# Side-chain replacements in a minibinder against a metallo-beta-lactamase domain protein

The target was a metallo-beta-lactamase domain-containing protein from Pseudomonadota, possibly a single domain of it: MKLQVLGCAGGIGGRERFTTSLLVDDNLLLDAGTGLTGLDVDQLARIDNVFITHSHLDHVAGLALLVDAVQGRRNAPIVVHATEIIINALKRHLFNWILWPDFAAIPDAAHPALQWKVVGHGDTVELGGRRLTSHAVNHTVGSAAYLVQNGRSGFLFTGDMASTPELWTAIGNEVKLSKVIVDCSFANAERWLAEKSMHFCPASLIEDIHAMNDAIEFLIYHLKPGQEDLIMQELETGGGGRPFRALKCGDVFEF

The starting design was a minibinder of 89 residues: MTRQEAIEQLMEQQMAKYNIIYDEIVAEMYAEAAEDGSEQAYRNVAADAQLMYEVIAETIAAQVQQYLAINDLEQAAIDIANGNFPPNQ

The two are predicted to dock like this:
Amino acid sequence: MKLQVLGCAGGIGGRERFTTSLLVDDNLLLDAGTGLTGLDVDQLARIDNVFITHSHLDHVAGLALLVDAVQGRRNAPIVVHATEIIINALKRHLFNWILWPDFAAIPDAAHPALQWKVVGHGDTVELGGRRLTSHAVNHTVGSAAYLVQNGRSGFLFTGDMASTPELWTAIGNEVKLSKVIVDCSFANAERWLAEKSMHFCPASLIEDIHAMNDAIEFLIYHLKPGQEDLIMQELETGGGGRPFRALKCGDVFEF
Amino acid sequence: MTRQEAIEQLMEQQMAKYNIIYDEIVAEMYAEAAEDGSEQAYRNVAADAQLMYEVIAETIAAQVQQYLAINDLEQAAIDIANGNFPPNQ
Repeated sequence: MKLQVLGCAGGIGGRERFTTSLLVDDNLLLDAGTGLTGLDVDQLARIDNVFITHSHLDHVAGLALLVDAVQGRRNAPIVVHATEIIINALKRHLFNWILWPDFAAIPDAAHPALQWKVVGHGDTVELGGRRLTSHAVNHTVGSAAYLVQNGRSGFLFTGDMASTPELWTAIGNEVKLSKVIVDCSFANAERWLAEKSMHFCPASLIEDIHAMNDAIEFLIYHLKPGQEDLIMQELETGGGGRPFRALKCGDVFEF
Repeated sequence: MTRQEAIEQLMEQQMAKYNIIYDEIVAEMYAEAAEDGSEQAYRNVAADAQLMYEVIAETIAAQVQQYLAINDLEQAAIDIANGNFPPNQ
């Protein structure tokens, strides 16, 4: 199972700064930020399934454009999975015949370019030898993390989140988990800001994950320019020897 | 003033500015749901109001973080005392 980081930033502004989109095995997308714009149309057309963590624009900015770009090039819908709240928000505010066409009705409802599929918290989806499990996280209402596993290994993609001790309890017994992709976009001096915007700082992340297996590598995404080194240093100093790594656009992992 | 106190006061001043707009928009959303009358319309507004609040909080946190990256605490104290955040452009 191959994971390609198409984008992992919390905003744009640079040749290699793209918002969150993670590609699994060329056909499964986790979030649909601007990172997907680096794919050519043949690569975009191979994407069969998209899982959305939440509706903030940096996680969905490319979704409408993806569906439009591939609609004459596919013979099946792109299936977009999210919690019901997030799906309904995307229907009301993006695919609403005002901002963008409702591709669930195009070219017709029997053969749509887009299909919505609700994935509730705790639900599991099986996709070609891969298992995706949705977990609630403390961010916007309806926000989800996705645990992605094959028969040998797996990773957790948290989306954006703040302290959610029940997440780590729920996944703490997974023997096939090797990596966690988690946001940490505020330094420790900004802990109050992190909490108010429902994000981690290094201290609050370390407090949350204290019982997790020490061998799990934590891949830190959503880093802002000018704070990357400080945040990573605070994680190293407080992390007790845990492996932390700053995620970068273009990174590739095998599972 | 401490960095923590500056963060809290800057964020509070900015939230106060958005509260009026937030309350007006949410009231309009509920008025539209009442015309629809369905329970789903009310649930949709409740979800939208919460999502809107979260987007506002994220935006303000980014503004405060950016402000304190380029202004010291002495300047922050002046701007807070004058009710001048974001500062005049």

All structures and outcomes described here were computed, and none came from a binding experiment.

The binder met the site with two helices. Helix 1 lay against target W192, L193 and K196, while its R3 formed a salt bridge with target E190. Helix 2 ran from target R92 and H93, past loops bearing T140, V141, M198 and H199, to F186 and K224. Each variant was made from the best design so far, called the incumbent, and compared with it.

## M11→R / D48→F

Binder M11 rested on target W192 and K196, while binder D48 formed a salt bridge with target R92 and a hydrogen bond to H93. Replacing both was predicted to be strongly deleterious, and the starting design stayed.

The variant could not be placed reliably on the target, so its contacts were unknown. Phenylalanine cannot pair with R92 as a carboxylate does, and arginine would bring positive charge near K196. Either could have contributed.

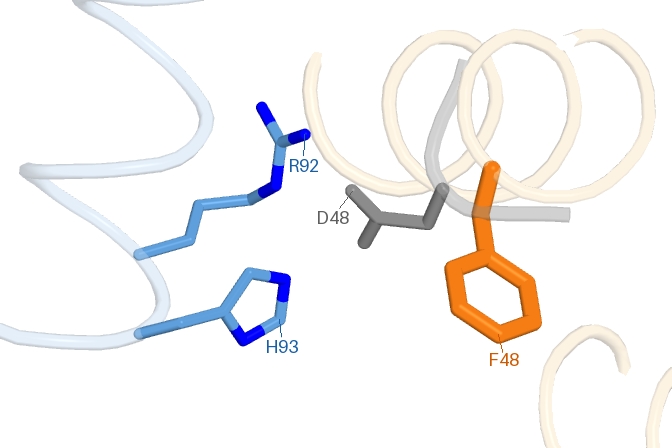
D48→F is overlaid on the earlier pose beside target R92 and H93, with the old side chain gray, the new one orange and target residues blue. These views use one predicted model apiece and draw its polar contacts as dashes; a bond that most other predictions lack is treated as absent in the text.

## Q50→H / V55→A / Q65→N

On helix 2, Q50 lay against target V141, and V55 grazed target H56. Binder Q65 touched target F186 and hydrogen-bonded to E190, K224 and Q227. The predicted effect was negative, so the replacements were dropped.

Again no dependable pose emerged. Disturbing the hydrogen bonds at position 65 or trimming the side chain near H56 may have mattered, but the three changes could not be separated.

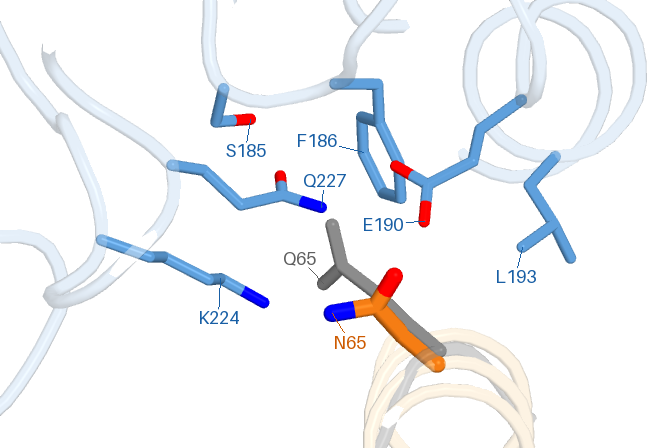
Q65→N is overlaid on the earlier pose among target F186, E190, K224 and Q227.

## A62→F

The small A62 on helix 2 only just reached target K224. With phenylalanine there, the modelled interface improved greatly, and this variant became the incumbent.

The ring settled against target S185, F186, H199 and K224, probably filling space that a methyl group had left empty. Binder E58 gained contact with target H56, and binder Q65 exchanged its hydrogen bond to target Q227 for one to the S185 backbone. On helix 1, Q4 lost target W192 and M11 lost target K196, apparently an affordable cost.

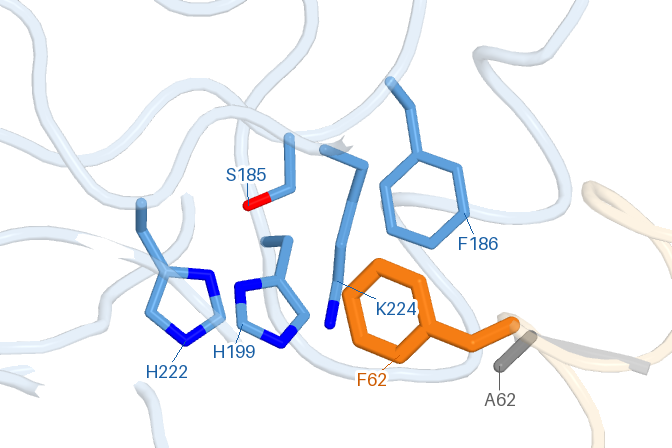
A62→F is shown with target S185, F186, H199 and K224.

## M11→F

In the new incumbent, binder M11 touched target W192 and L193. Its replacement was predicted to be beneficial and was carried forward.

F11 kept both neighbours and also reached target K196, while binder E58 gained contact with target S197. A rigid aromatic ring likely suited the tryptophan and the aliphatic surfaces beside it better than flexible methionine did.

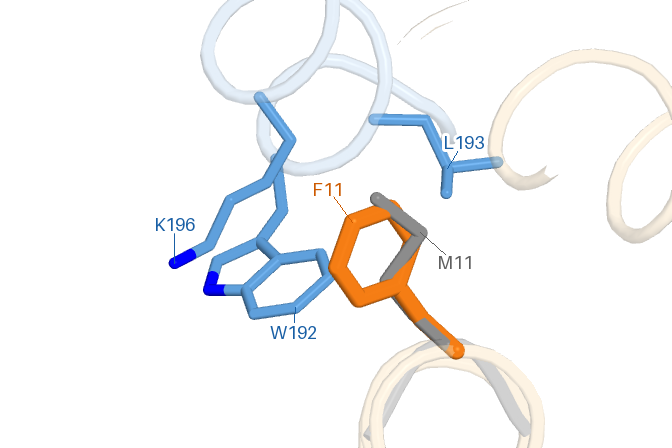
M11→F appears beside target W192, L193 and K196.

## E58→F

Binder E58 hydrogen-bonded to target H56 and H199 and touched S197, but also sat near the like charge of target D160. The phenylalanine variant was expected to be a weaker binder and was set aside.

F58 retained only S197, and binder V55 lost its contact with H56. The bonds to the histidines seem to have been worth more than any relief from charge repulsion.

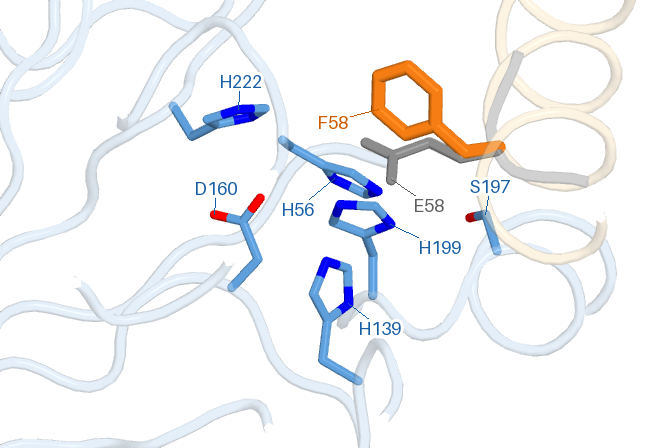
E58→F is shown among target H56, D160, S197 and H199.

## E12→L

E12, on helix 1, made only glancing contact with target W192 and K196. Leucine was predicted to be neutral, leaving the incumbent in place.

L12 leaned on W192, but binder I7 lost its own contact with that ring. One hydrophobic contact may simply have displaced another.

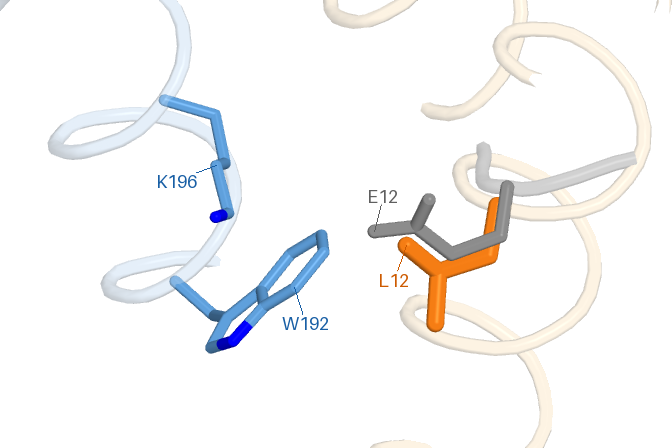
E12→L appears next to target W192 and K196.

## A47→E / V55→M / Q65→S

Binder A47 skimmed target I85, R92 and V141, and binder V55 rested on target H56. Binder Q65 touched target F186 and Q227 and hydrogen-bonded to E190 and the S185 backbone. The predicted effect was positive, and all three replacements entered the incumbent.

E47 lay against I85 and formed a salt bridge with R92, M55 stayed on H56, and S65 touched F186 while bonding to E190 and target K224. Binder Q4 regained target W192, although binder A61 and F62 lost target F186 and K224, respectively. The gain could have reflected new polar pairings or a better steric fit, and no single replacement could be credited.

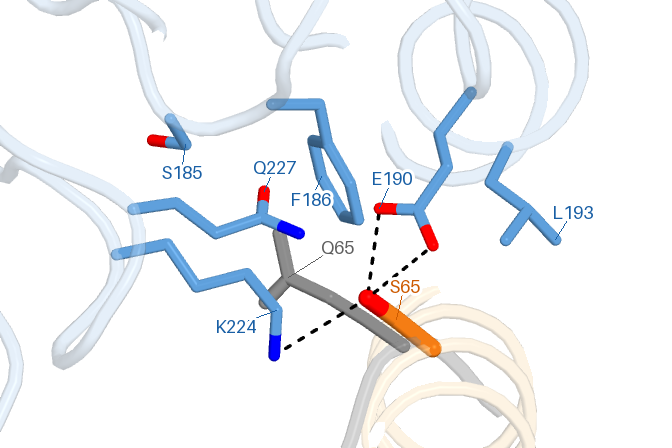
Q65→S is shown with target S185, F186, E190, K224 and Q227.

## M15→E / Q66→D

M15 on helix 1 had no lasting contact with the target, and Q66 on helix 2 merely brushed target K224. The double variant was expected to be a stronger binder and took over as incumbent.

D66 formed a salt bridge with K224, whereas E15 found no steady partner. Binder F62 recovered K224 and lost target H199. The new charge pair offered the most direct explanation, although neither replacement was examined alone.

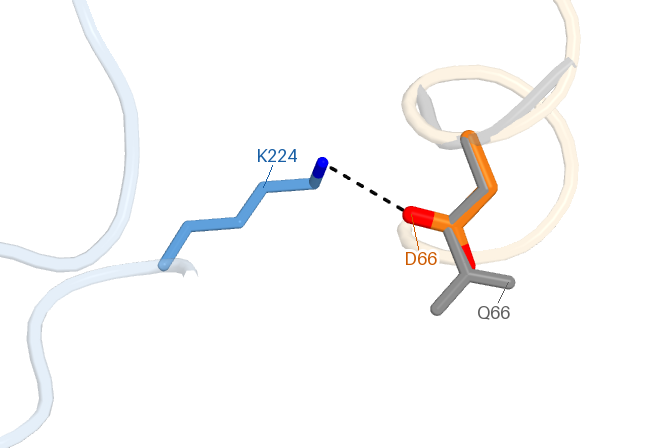
Q66→D appears beside target K224.

## N44→D / E47→V / P86→A

Binder N44 hydrogen-bonded to target R92, and binder E47 paired with the same arginine while touching target I85. P86, in a binder loop, had no steady target contact. Together the replacements were predicted to be neutral and were not kept.

D44 formed a salt bridge with R92, V47 scarcely reached I85 or R92, and A86 remained unengaged. One salt bridge may have substituted for another, or neither may have counted for much.

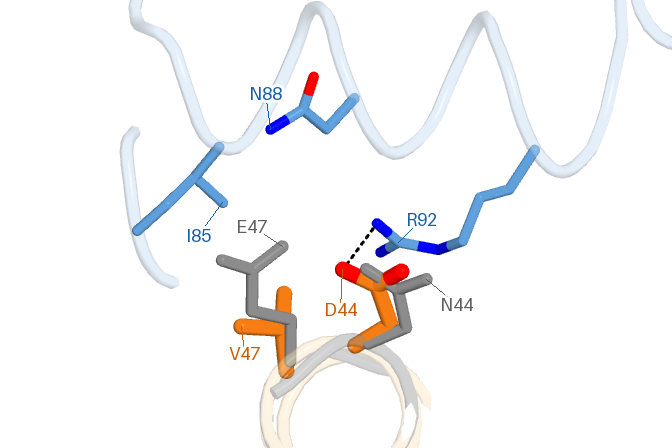
E47→V and N44→D are shown with target I85, N88 and R92.

## E47→A / Q50→M / A57→F

Along helix 2, E47 engaged target I85 and R92, Q50 touched target V141, and A57 lay at the fringe of target K196 and S197. The modelled interface neither improved nor deteriorated appreciably, and the incumbent stood.

A47 gave up the salt bridge and I85, M50 stayed on V141, and F57 rested against K196. Gains and losses may have cancelled, or each may have been small.

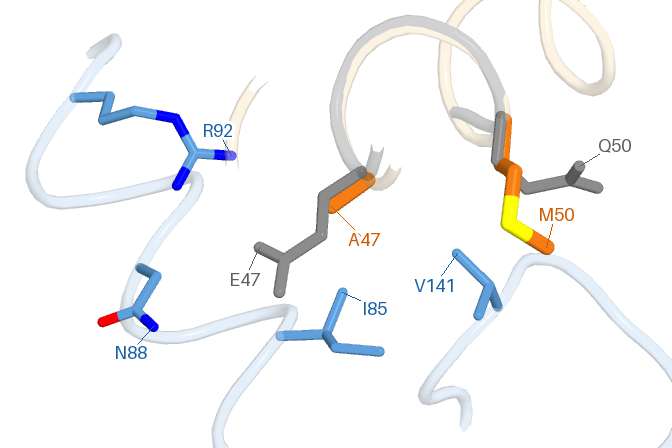
E47→A and Q50→M appear with target I85, R92 and V141.

## E58→L / F62→Y / S65→L

Binder E58 bonded to target H56 and H199, binder F62 lay against target F186 and K224, and binder S65 bonded to target E190 and K224. Here the modelled interface deteriorated sharply, and the variant was discarded.

L58 touched only target S197. Y62 kept the neighbours of the phenylalanine, and L65 contacted F186, E190 and K224 without hydrogen bonds. Losing polar bonds at both 58 and 65 was a likely cause, consistent with E58→F, though a cost from the tyrosine hydroxyl could not be excluded.

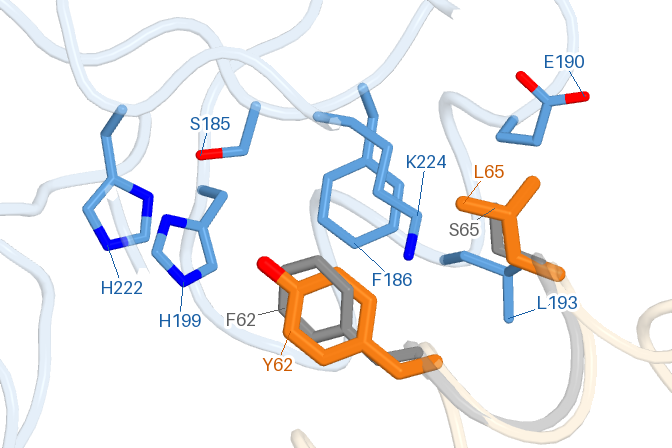
S65→L and F62→Y are shown among target F186, E190, H199 and K224.

## Q4→I

Near the start of helix 1, Q4 leaned on target W192. The predicted effect of isoleucine was negligible, so glutamine remained.

I4 touched the same ring and nothing new. Extra hydrophobicity apparently offered little at this position.

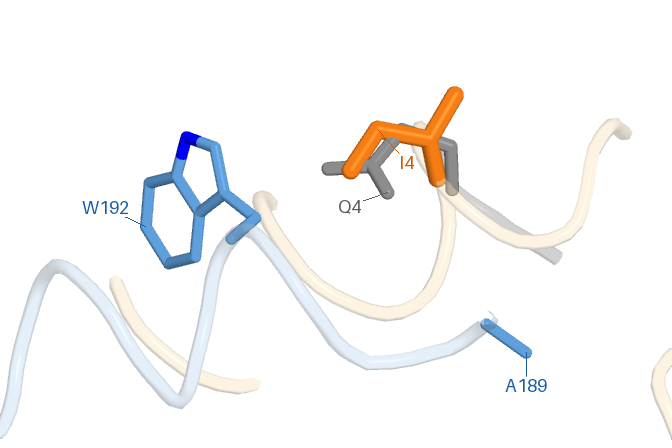
Q4→I appears near target A189 and W192.

## Q4→L / D48→R / E54→M

Binder Q4 touched target W192, and binder D48 paired with target R92 and H93. Binder E54 lay on target T140 and M198 and hydrogen-bonded to the V141 backbone. This variant was expected to be a much weaker binder and went no further.

L4 kept W192, while M54 added target S197 but lost the backbone bond. R48 placed a positive charge beside R92 and lost H93, and binder N44 and E47 also lost their bonds to R92. Charge reversal plausibly disrupted that whole cluster, although the change at 54 may have shared the blame.

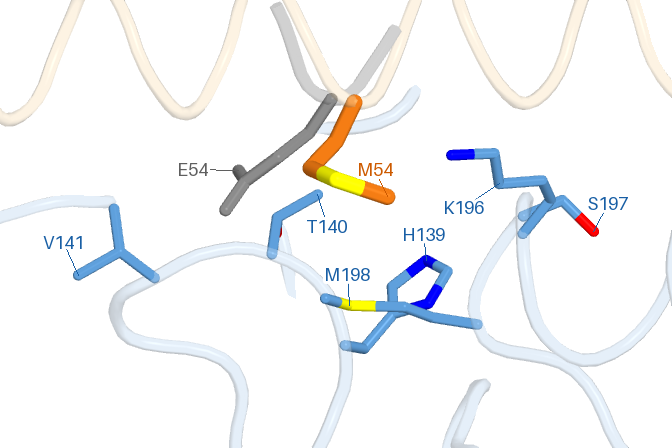
E54→M is shown with target T140, V141, S197 and M198.

## A61→S

A61 on helix 2 sat against target L193. Serine was predicted to be neutral and was not adopted.

S61 preserved the contact and added a hydrogen bond to the L193 backbone. A hydroxyl must shed water to form such a bond, which may have offset the benefit.

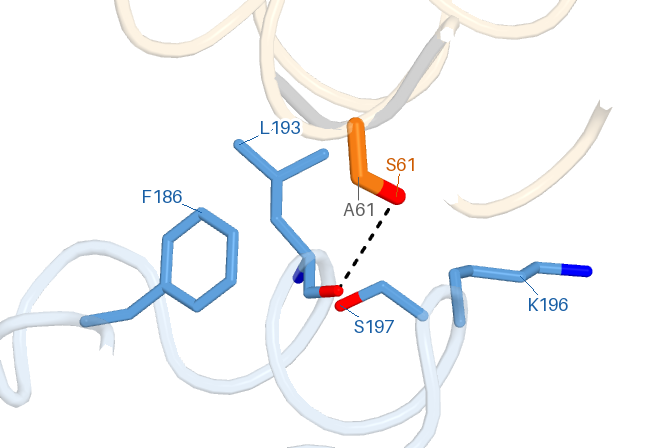
A61→S appears among target F186, L193, K196 and S197.

## N44→Y / M55→N / A61→T

Binder N44 bonded to target R92, while binder M55 and A61 rested on target H56 and L193, respectively. The combination was predicted to be deleterious, and the incumbent was retained.

Y44 touched target N88 and R92 without the hydrogen bond, N55 hydrogen-bonded to H56, and T61 reached target K196 and S197 as well as L193. Binder E58 no longer lay snugly against target H199. Lost methionine packing or crowding by the branched threonine could have been responsible.

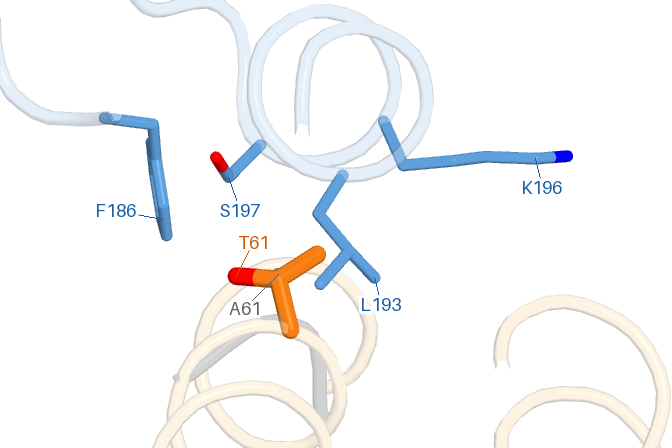
A61→T is shown with target F186, L193, K196 and S197.

## N44→Y

Binder N44, which touched and hydrogen-bonded to target R92, was next replaced alone. The modelled interface was about as good as before, and asparagine stayed.

Y44 again lay against target N88 and R92, perhaps compensating for the missing bond. This suggested that the preceding loss arose from position 55, position 61 or the combination.

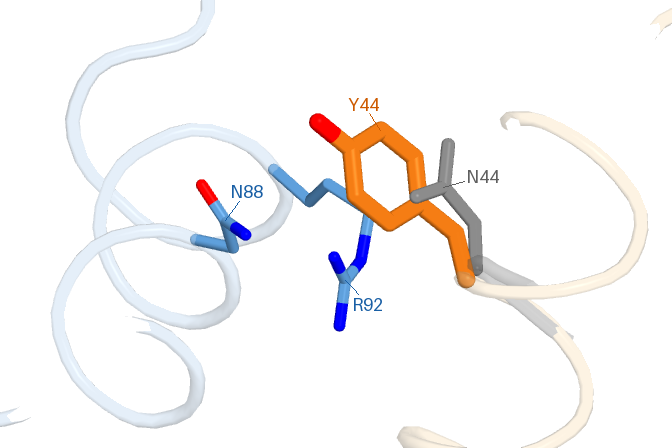
N44→Y appears beside target N88 and R92.

## E47→V

Binder E47 touched target I85 and formed a salt bridge with R92. Valine alone was expected to make neither a stronger nor a weaker binder, and the incumbent was unchanged.

V47 hardly reached either residue, so the salt bridge appeared dispensable. By inference, the earlier gain from A47→E / V55→M / Q65→S owed more to position 55, position 65 or both.

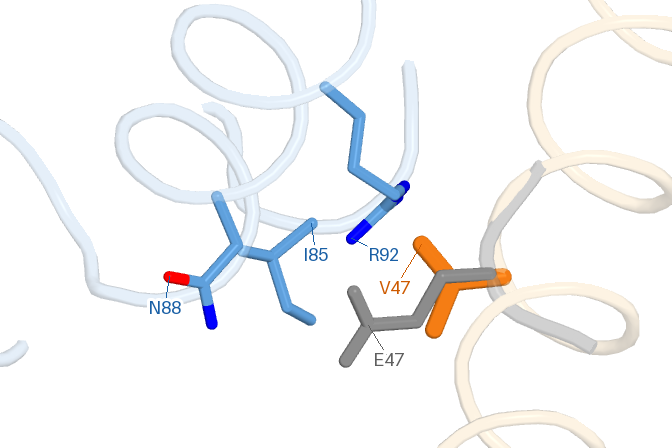
E47→V is shown with target I85, N88 and R92.

## The final design and what the target wants

The best design carried M11→F / M15→E / A47→E / V55→M / A62→F / Q65→S / Q66→D: MTRQEAIEQLFEQQEAKYNIIYDEIVAEMYAEAAEDGSEQAYRNVAEDAQLMYEMIAETIAFQVSDYLAINDLEQAAIDIANGNFPPNQ

Its interface was modelled with confidence, and it was expected to be a much stronger binder than the start.

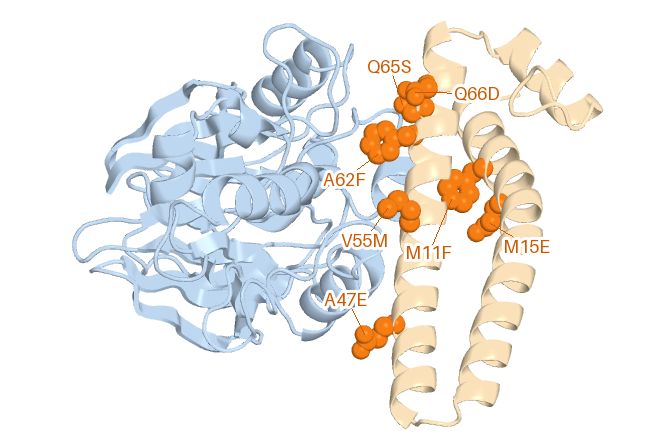
The final complex is shown with the target pale blue, the binder pale orange and the side chains that differ from the start as orange spheres.

The predictions most clearly favored phenylalanine at two binder positions: 62, against target F186 and K224, and 11, against target W192 and K196. With less certainty, because these arrived in groups, they favored methionine at 55 on target H56, serine at 65 bonding to target E190 and K224, and aspartate at 66 opposite K224.

They also favored keeping binder E58 for target H56 and H199, and probably binder D48 for target R92 and H93 and binder E54 for the target V141 backbone. Binder positions 4, 12, 44 and 47 accepted the single replacements tried without gain, as did 61 with serine, so an added contact was not always an improvement. The changes to avoid, by these predictions, were a hydrophobic residue at 58 and combinations that removed the acid at 48 or the hydrogen bonds at 65.